The target is a bacterial LytR/AlgR family response regulator transcription factor, possibly just one domain of it.

Target sequence: MIEALDDYIKIYIKPNPVLTLMTLKNILEKLPSRDFLRVHRSFIVPIHKVEKFSKTKIWIANKEIPIGSSYGTVYDQ

Starting antibody Fv, numbered sequentially along each chain: VH: QVQLVQSGAEVKKPGSSVKVSCKVSGGTFSNNLINWVRQAPGQGLEWMGRILVILDLTNYAQKFQGRVTITADESTSTAYMELSSLRSEDTAVYYCARGDLEDDEEIWGQGTMVTVSS VL: DIQMTQSPSSLSASVGDRVTITCQASQDVSNYVNWYQHKPGKAPNLLISDADDLETGVPSRFSGSGSGTHFTFTISSLQPEDIATYYCQHNLFSRPYTFGQGTKLEIK

Predicted structure:
């Protein structure tokens, strides 16, 4: 999972997250497009780690991630 | 199954350099975060630095800044750690460890013994 | 760099004992602390992330707690296979990571 935090992105990865000055748009262009979806202006999620989803939310590792109003098509994954 | 295989043991002279390789088999190498950790004989673990492969983004421990260079070659799925200006206190086992953007498992290489002696 | 100080440096205990190891950070690291187990001849093994989050496949007798500058690692009932050196490590964002000096655990 990757989260936008002001001017930075937080990349959730073991053993430790990475924080870097970058945009979700820019990192999405580098990611394997078949494996990652942008679901919100502030969130990119890895598809295979999705535990469940609805039209408005995605659940990953017991976290509830909103699907932004402009991102409704991610439901069709 | 993801595995990390490191290059073999090396004996080096003071003032020279060493370059340890860490080949990752399985998974998607561009998604990897590769950390480098060493342990000198009778000492604790010491973090040296890391690379997030997809961004070619490196971060180094202050102690090694200027002497360590961490790189990744996506065509061979291999990360490298090069330590220059070697001293006897650089004698250690050097480990690589992998995290991944999609897989929550941290996987370690077998370690590489580097001996610095005159 | 942020310093991590473990206590004790070594520890001897009996099978079934409760074992506690502490780690003190020189600066506030929030909950960004990992605990590693390192057995001779093997690679280090991540047991706990984010101070208290047990990694998949790690036995439930291992636990961690703390935030800020004081952290605790506990083995509720020591087993023979738990002989190892244990390390705390901070991973606060944008800072070089550091390990504690280690705690060598032996069985009486």
């Amino acid at each position: 999972m990757i989260e936008a935090l002001d001017d930075y992105i937080k990349i959730y990865i073991k053993p430790n997250p990475v924080l870097t000055l970058m945009t979700l748009k820019n990192i999405l262009e580098k990611l394997p497009s078949r494996d990652f979806l942008r679901v919100h202006r502030s969130f990119i999620v890895p598809i295979h780690k999705v535990e469940k989803f609805s039209k408005t939310k995605i659940w990953i590792a017991n976290k509830e991630i909103p699907i932004g109003s402009s991102y409704g098509t991610v439901y069709d994954q | 199954q993801v595995q990390l295989v490191q290059s073999g043991a090396e004996v080096k002279k003071p003032g020279s350099s060493v370059k340890v390789s860490c080949k990752v088999s399985g998974g998607t190498f561009s998604n990897n975060l590769i950390n480098w950790v060493r342990q000198a004989p009778g000492q604790g673990l010491e973090w040296m630095g890391r690379i997030l492969v997809i961004l070619d983004l490196t971060n180094y421990a202050q102690k090694f800044q200027g002497r360590v260079t961490i790189t990744a070659d996506e065509s061979t799925s291999t990360a490298y750690m090069e330590l220059s200006s070697l001293r006897s206190e650089d004698t250690a086992v050097y480990y690589c460890a992998r995290g991944d953007l999609e897989d929550d498992e941290e996987i370690w290489g077998q370690g590489t013994m580097v001996t610095v002696s005159s | 760099d942020i310093q991590m100080t473990q206590s004790p440096s070594s520890l001897s205990a009996s099978v079934g004992d409760r074992v506690t190891i502490t780690c003190q950070a020189s600066q506030d690291v929030s909950n960004y602390v990992n605990w590693y187990q390192h057995k001779p001849g093997k690679a280090p093994n991540l047991l706990i992330s984010d101070a208290d989050d047990l990694e998949t496949g790690v036995p439930s007798r291992f636990s961690g707690s703390g935030s800020g500058t004081h952290f605790t690692f506990t083995i509720s009932s020591l087993q023979p296979e738990d002989i190892a050196t244990y390390y705390c490590q901070h991973n606060l964002f944008s800072r070089p990571y550091t390990f504690g000096q280690g705690t060598k655990l032996e069985i009486k």

All structures and binding effects here come from computation rather than measurement.

## Mutant 1

Heavy-chain N31 grazes target I13, P32 and F36, heavy-chain G99 grazes I13 and K14, and light-chain S94 brushes L19. Is binding gained or reduced with heavy-chain N31L and G99S plus light-chain S94T?

Prediction: Greatly reduced. No reliable complex emerges, and no single change can be blamed. The starting design remains the parent, the best design so far.

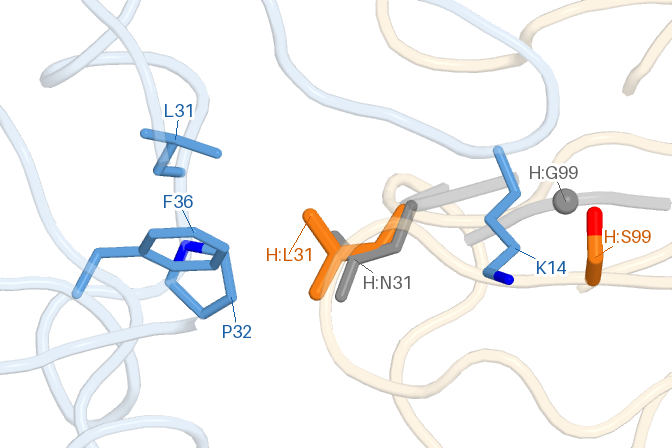
Heavy-chain N31L and G99S near target K14, L31, P32 and F36, with old side chains gray, new ones orange and target residues blue. These views use one predicted model apiece and draw its polar contacts as dashes; the text counts only contacts that most of the models share.

## Mutant 2

Heavy-chain D104 forms a salt bridge with target K49. Is D104E likely to strengthen binding?

Prediction: No, it probably weakens it severely. The binding pose becomes uncertain. Since the charge is preserved, the extra methylene may misplace the carboxylate or disturb the loop.

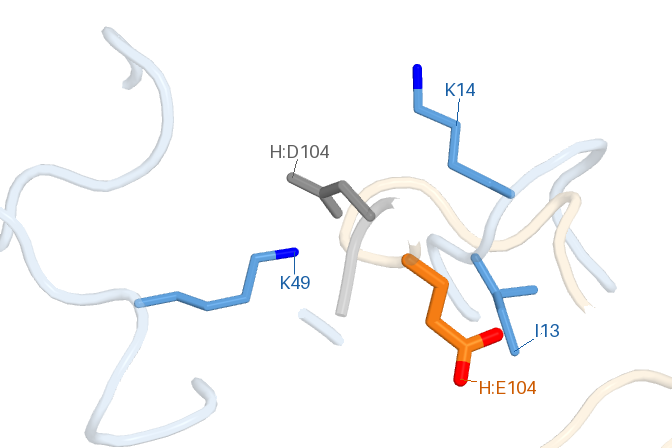
Heavy-chain D104E, laid onto the parent's pose, with target I13, K14 and K49.

## Mutant 3

Heavy-chain L33 rests against target I13 and V18, G99 skims I13 and K14, and E106 lies against P15. Are heavy-chain L33A, G99F and E106Y together harmful or helpful?

Prediction: Very harmful, apparently. The antibody finds no convincing pose. Alanine could leave a gap, while either new ring could cause crowding.

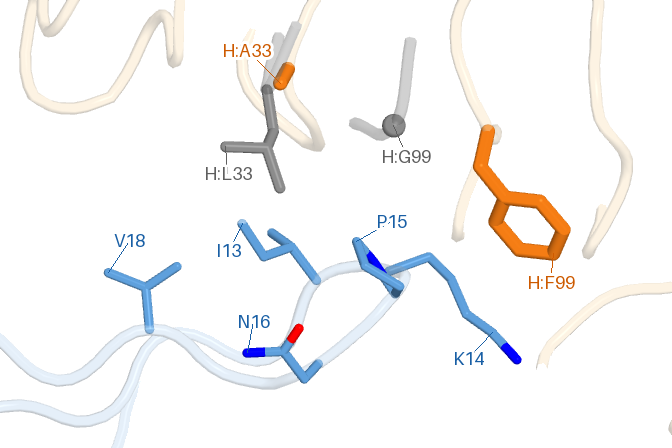
Heavy-chain L33A and G99F beside target I13 through N16 and V18.

## Mutant 4

Heavy-chain L33 makes nonpolar contact with target I13 and V18. Should L33N be considered a gain-of-binding variant?

Prediction: Yes, it gains binding and becomes the parent. Asparagine keeps the I13 contact and hydrogen-bonds to the target backbone at K14 and N16. Heavy-chain R50 and D104 also gain hydrogen bonds to this loop, while light-chain N34, S49 and Y97 lose theirs. A short amide seems to suit the loop's exposed backbone.

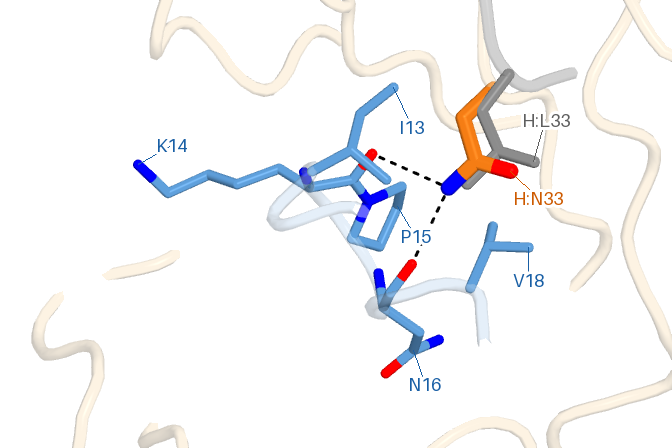
Heavy-chain L33N beside target I13 through N16 and V18.

## Mutant 5

Heavy-chain N31 only brushes target I13 and P32, while light-chain N91 sits against N16 and P17. How does a mutant with heavy-chain N31Y and light-chain N91Y compare with the parent in affinity?

Prediction: It outperforms the parent, and both changes carry forward. Heavy-chain Y31 covers target P32, D35 and F36 and hydrogen-bonds to D35. Light-chain Y91 keeps the same partners. The newly covered patch is a plausible source of the gain, though this mutant cannot separate the changes.

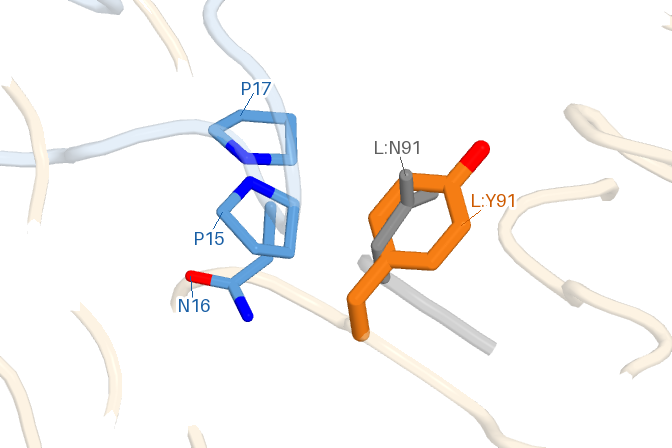
Light-chain N91Y beside target P15, N16 and P17.

## Mutant 6

Heavy-chain L55 nestles against target M22, I27 and K30, and G99 lightly touches I13, K14 and P15. Do heavy-chain L55Q and G99V compromise recognition?

Prediction: Yes, recognition is badly compromised, with no dependable pose. Glutamine may be too polar for its greasy surroundings, or valine too bulky to replace glycine.

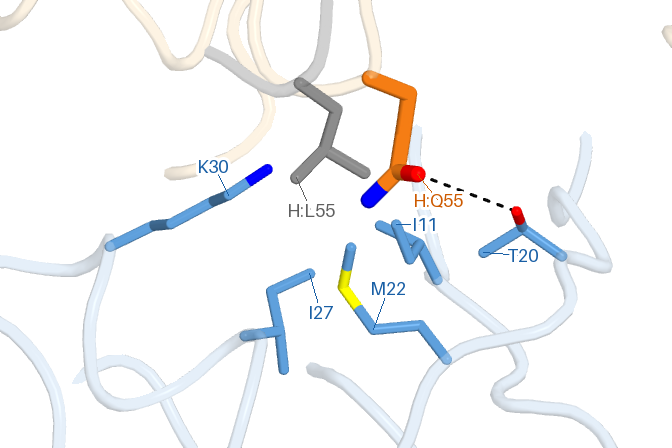
Heavy-chain L55Q among target I11, T20, M22, I27 and K30.

## Mutant 7

Heavy-chain N33 touches target I13 and hydrogen-bonds to the K14 and N16 backbone. Is binding gained or reduced with N33E?

Prediction: Sharply reduced. Glutamate keeps the N16 bond but loses the one to K14, and heavy-chain R50, E102 and D104 lose hydrogen bonds too. A new salt bridge between light-chain D50 and target K10 does not compensate. Partly burying a charge at position 33 is probably costly.

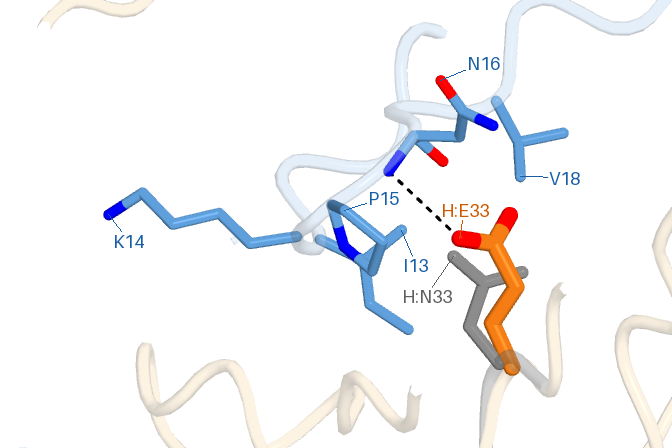
Heavy-chain N33E beside target I13 through N16 and V18.

## Mutant 8

Heavy-chain N35 touches target P15 and hydrogen-bonds to N16, heavy-chain L55 meets M22, I27 and K30, and light-chain Y91 covers N16 and P17. Are heavy-chain N35T and L55F with light-chain Y91G likely to strengthen binding?

Prediction: No, they are probably neutral, and the parent stays. F55 additionally reaches target I11, while T35 and G91 keep only glancing contacts. Better hydrophobic packing may offset a looser hold on the loop.

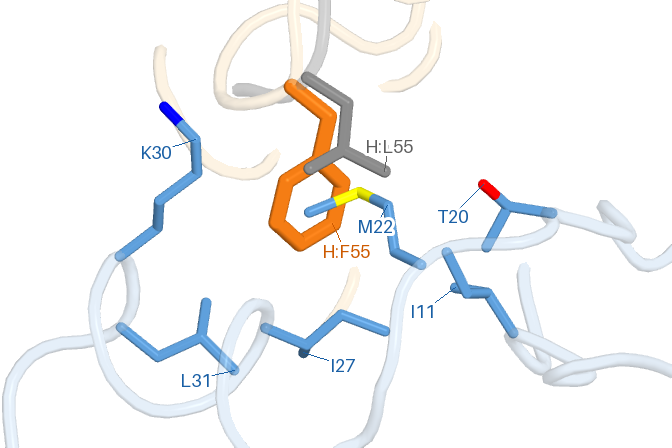
Heavy-chain L55F among target I11, T20, M22, I27, K30 and L31.

## Mutant 9

Heavy-chain Y31 lies across target P32, D35 and F36, hydrogen-bonding to D35. Is Y31I harmful or helpful?

Prediction: Strongly harmful, apparently. Isoleucine retains only P32, and heavy-chain E102 loses its hydrogen bond to target H48. This isolated change suggests that tyrosine's reach and hydroxyl matter more than hydrophobicity alone.

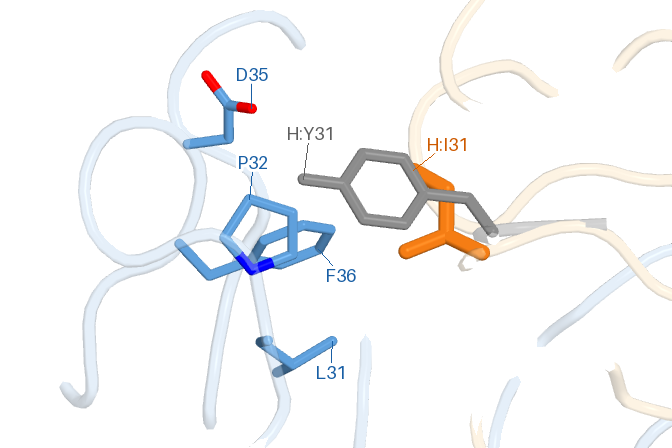
Heavy-chain Y31I beside target L31, P32, D35 and F36.

## Mutant 10

Heavy-chain D100 and D103 make only faint contact with target I13 and K49, respectively. Should D100G with D103Y be considered a gain-of-binding variant?

Prediction: No, it loses much of its binding. Y103 reaches target A61 and G100 skims I13 and K14, but heavy-chain E102 lets go of F36 and H48, and D104 loses its backbone bond to K14. The changes may reshape CDR-H3 and displace these neighbors.

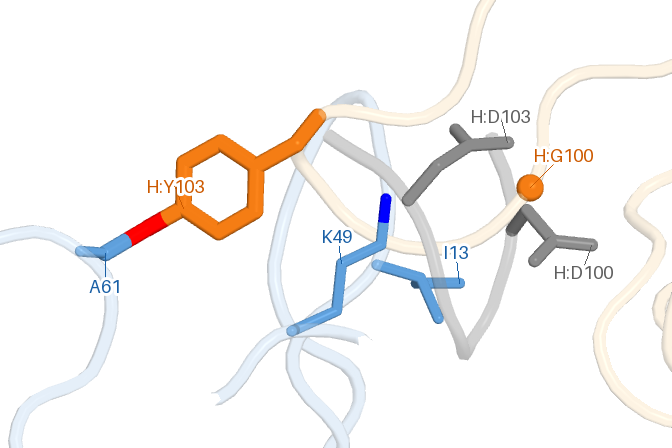
Heavy-chain D103Y and D100G with target I13, K49 and A61.

## Mutant 11

Light-chain F93 leans on target K10 and L19. How does F93E compare with the parent in affinity?

Prediction: It matches the parent closely and is not kept. Glutamate still touches L19 but forms no salt bridge with K10, and heavy-chain N33, N35 and R50 lose hydrogen bonds to target N16. Neither the ring nor those bonds appear essential.

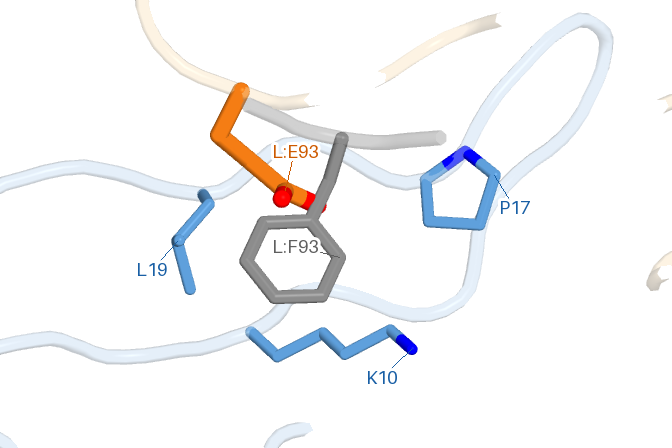
Light-chain F93E beside target K10, P17 and L19.

## Mutant 12

Heavy-chain N33 contacts target I13 and the K14 and N16 backbone, I34 has no lasting target contact, and G99 brushes I13 through P15. Do heavy-chain N33I, I34F and G99D compromise recognition?

Prediction: Yes, severely. No trustworthy pose remains. Lost backbone bonds, crowding within the antibody or a charge in place of glycine could each contribute.

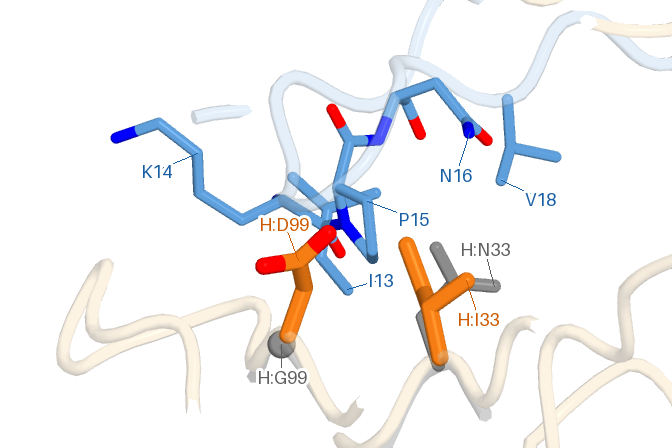
Heavy-chain N33I and G99D, laid onto the parent's pose, with target I13 through N16 and V18.

## Mutant 13

Light-chain Q89 has no consistent contact with the target. Is binding gained or reduced with Q89E?

Prediction: Neither; it is essentially unchanged, so the parent stands. E89 hydrogen-bonds to target N16 while heavy-chain R50 stops doing so, apparently an even trade.

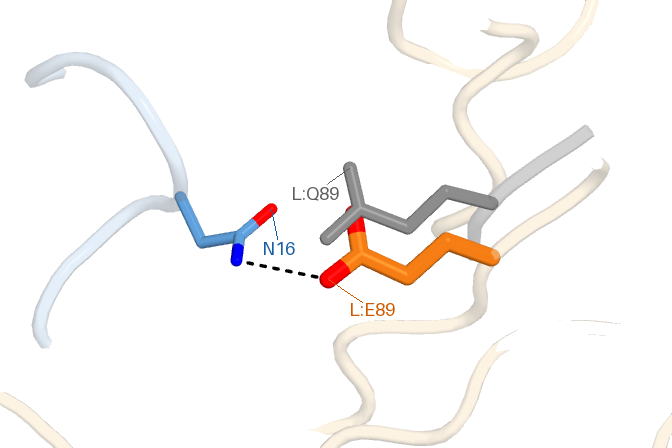
Light-chain Q89E beside target N16.

## Mutant 14

Heavy-chain G99 skims target I13 through P15, and light-chain Y91 rests on N16 and P17. Are heavy-chain G99A and light-chain Y91K likely to strengthen binding?

Prediction: No, they probably weaken it greatly. The pose is unresolved, as in every mutant replacing G99. That position may lack room for even a methyl group, although it is never changed alone, and the lysine's charge could also be responsible.

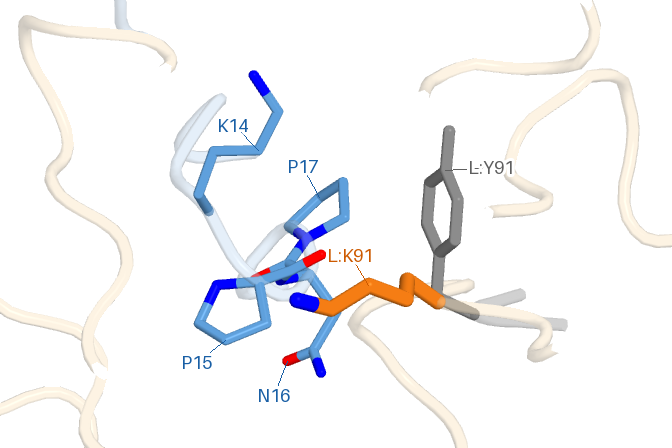
Light-chain Y91K, laid onto the parent's pose, with target K14 through P17.

## Mutant 15

Heavy-chain L101 presses against target I13 and F36, while light-chain Y97 touches N16 and hydrogen-bonds to the P17 backbone. Are heavy-chain L101P and light-chain Y97R harmful or helpful?

Prediction: Very harmful, apparently. The model settles on no credible complex. Proline may distort CDR-H3 and forfeit hydrophobic contact, while arginine may fit poorly in the ring's place.

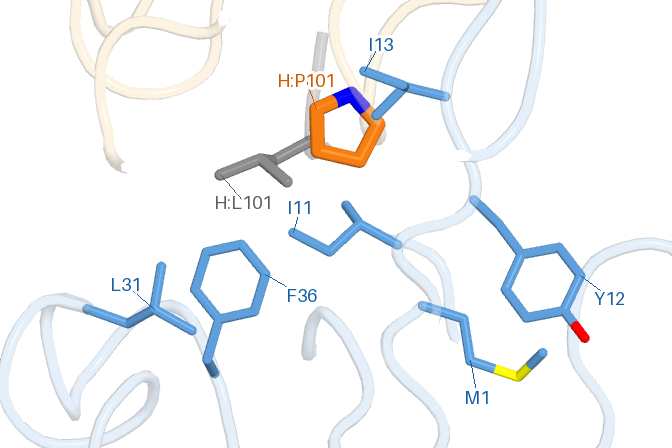
Heavy-chain L101P with target M1, I11, Y12, I13, L31 and F36.

## Mutant 16

Heavy-chain N33 touches target I13 and bonds to the K14 and N16 backbone, heavy-chain D100 grazes I13, and light-chain Y32 hydrogen-bonds to K10. Should heavy-chain N33L and D100N with light-chain Y32R be considered a gain-of-binding variant?

Prediction: Yes, it gains binding, and all three changes are kept. L33 again meets target I13 and V18, N100 still grazes I13, and R32 makes no persistent contact. Heavy-chain I54 gains target K30 and L31, and light-chain L46 gains P15, while heavy-chain N35 and R50 release N16. Asparagine beat leucine earlier, so the preference at 33 may depend on context, or the other changes may supply the gain. The contacts do not settle this.

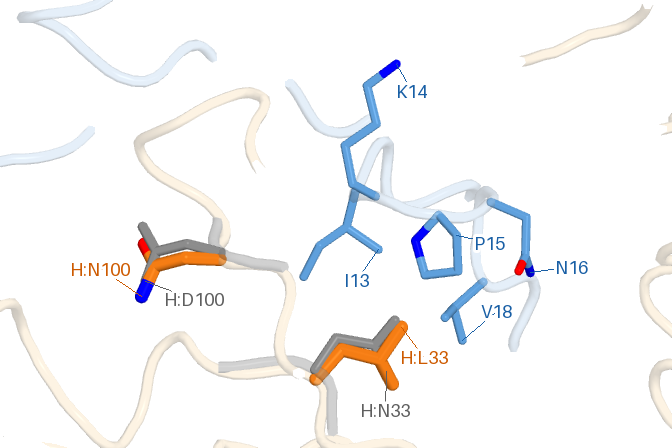
Heavy-chain N33L and D100N beside target I13 through N16 and V18.

## What the predictions favor

Mutant 16 is the best design overall, predicted to bind far better than the start and with a confidently modelled interface. It differs by heavy-chain N31Y and D100N and light-chain Y32R and N91Y.

Final sequence: VH: QVQLVQSGAEVKKPGSSVKVSCKVSGGTFSYNLINWVRQAPGQGLEWMGRILVILDLTNYAQKFQGRVTITADESTSTAYMELSSLRSEDTAVYYCARGNLEDDEEIWGQGTMVTVSS VL: DIQMTQSPSSLSASVGDRVTITCQASQDVSNRVNWYQHKPGKAPNLLISDADDLETGVPSRFSGSGSGTHFTFTISSLQPEDIATYYCQHYLFSRPYTFGQGTKLEIK

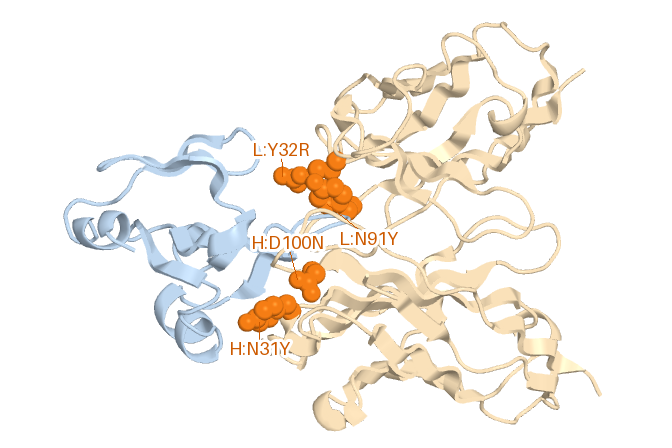
The final complex, with the target pale blue, the antibody pale orange and side chains that differ from the start as orange spheres.

On the heavy chain, the predictions favor tyrosine at 31 for target P32, D35 and F36, and aspartate at 104 for K49. Position 33 suits uncharged leucine or asparagine against target I13. Hydrophobic residues at 54, 55 and 101 cover the target surface formed by I13, M22, I27, K30, L31 and F36.

On the light chain, Y91 and Y97 meet target N16, N34 and L46 hold P15, and S49 and E55 offer K14 a hydrogen bond and a salt bridge. Positions 89 and 93 tolerate glutamate without predicted benefit.

The clearest things to avoid are heavy-chain Y31I, N33E and D104E. Evidence from combined changes also argues for keeping heavy-chain G99 and against putting glycine or proline into CDR-H3 at 100 or 101, or a positive charge at light-chain 91 or 97.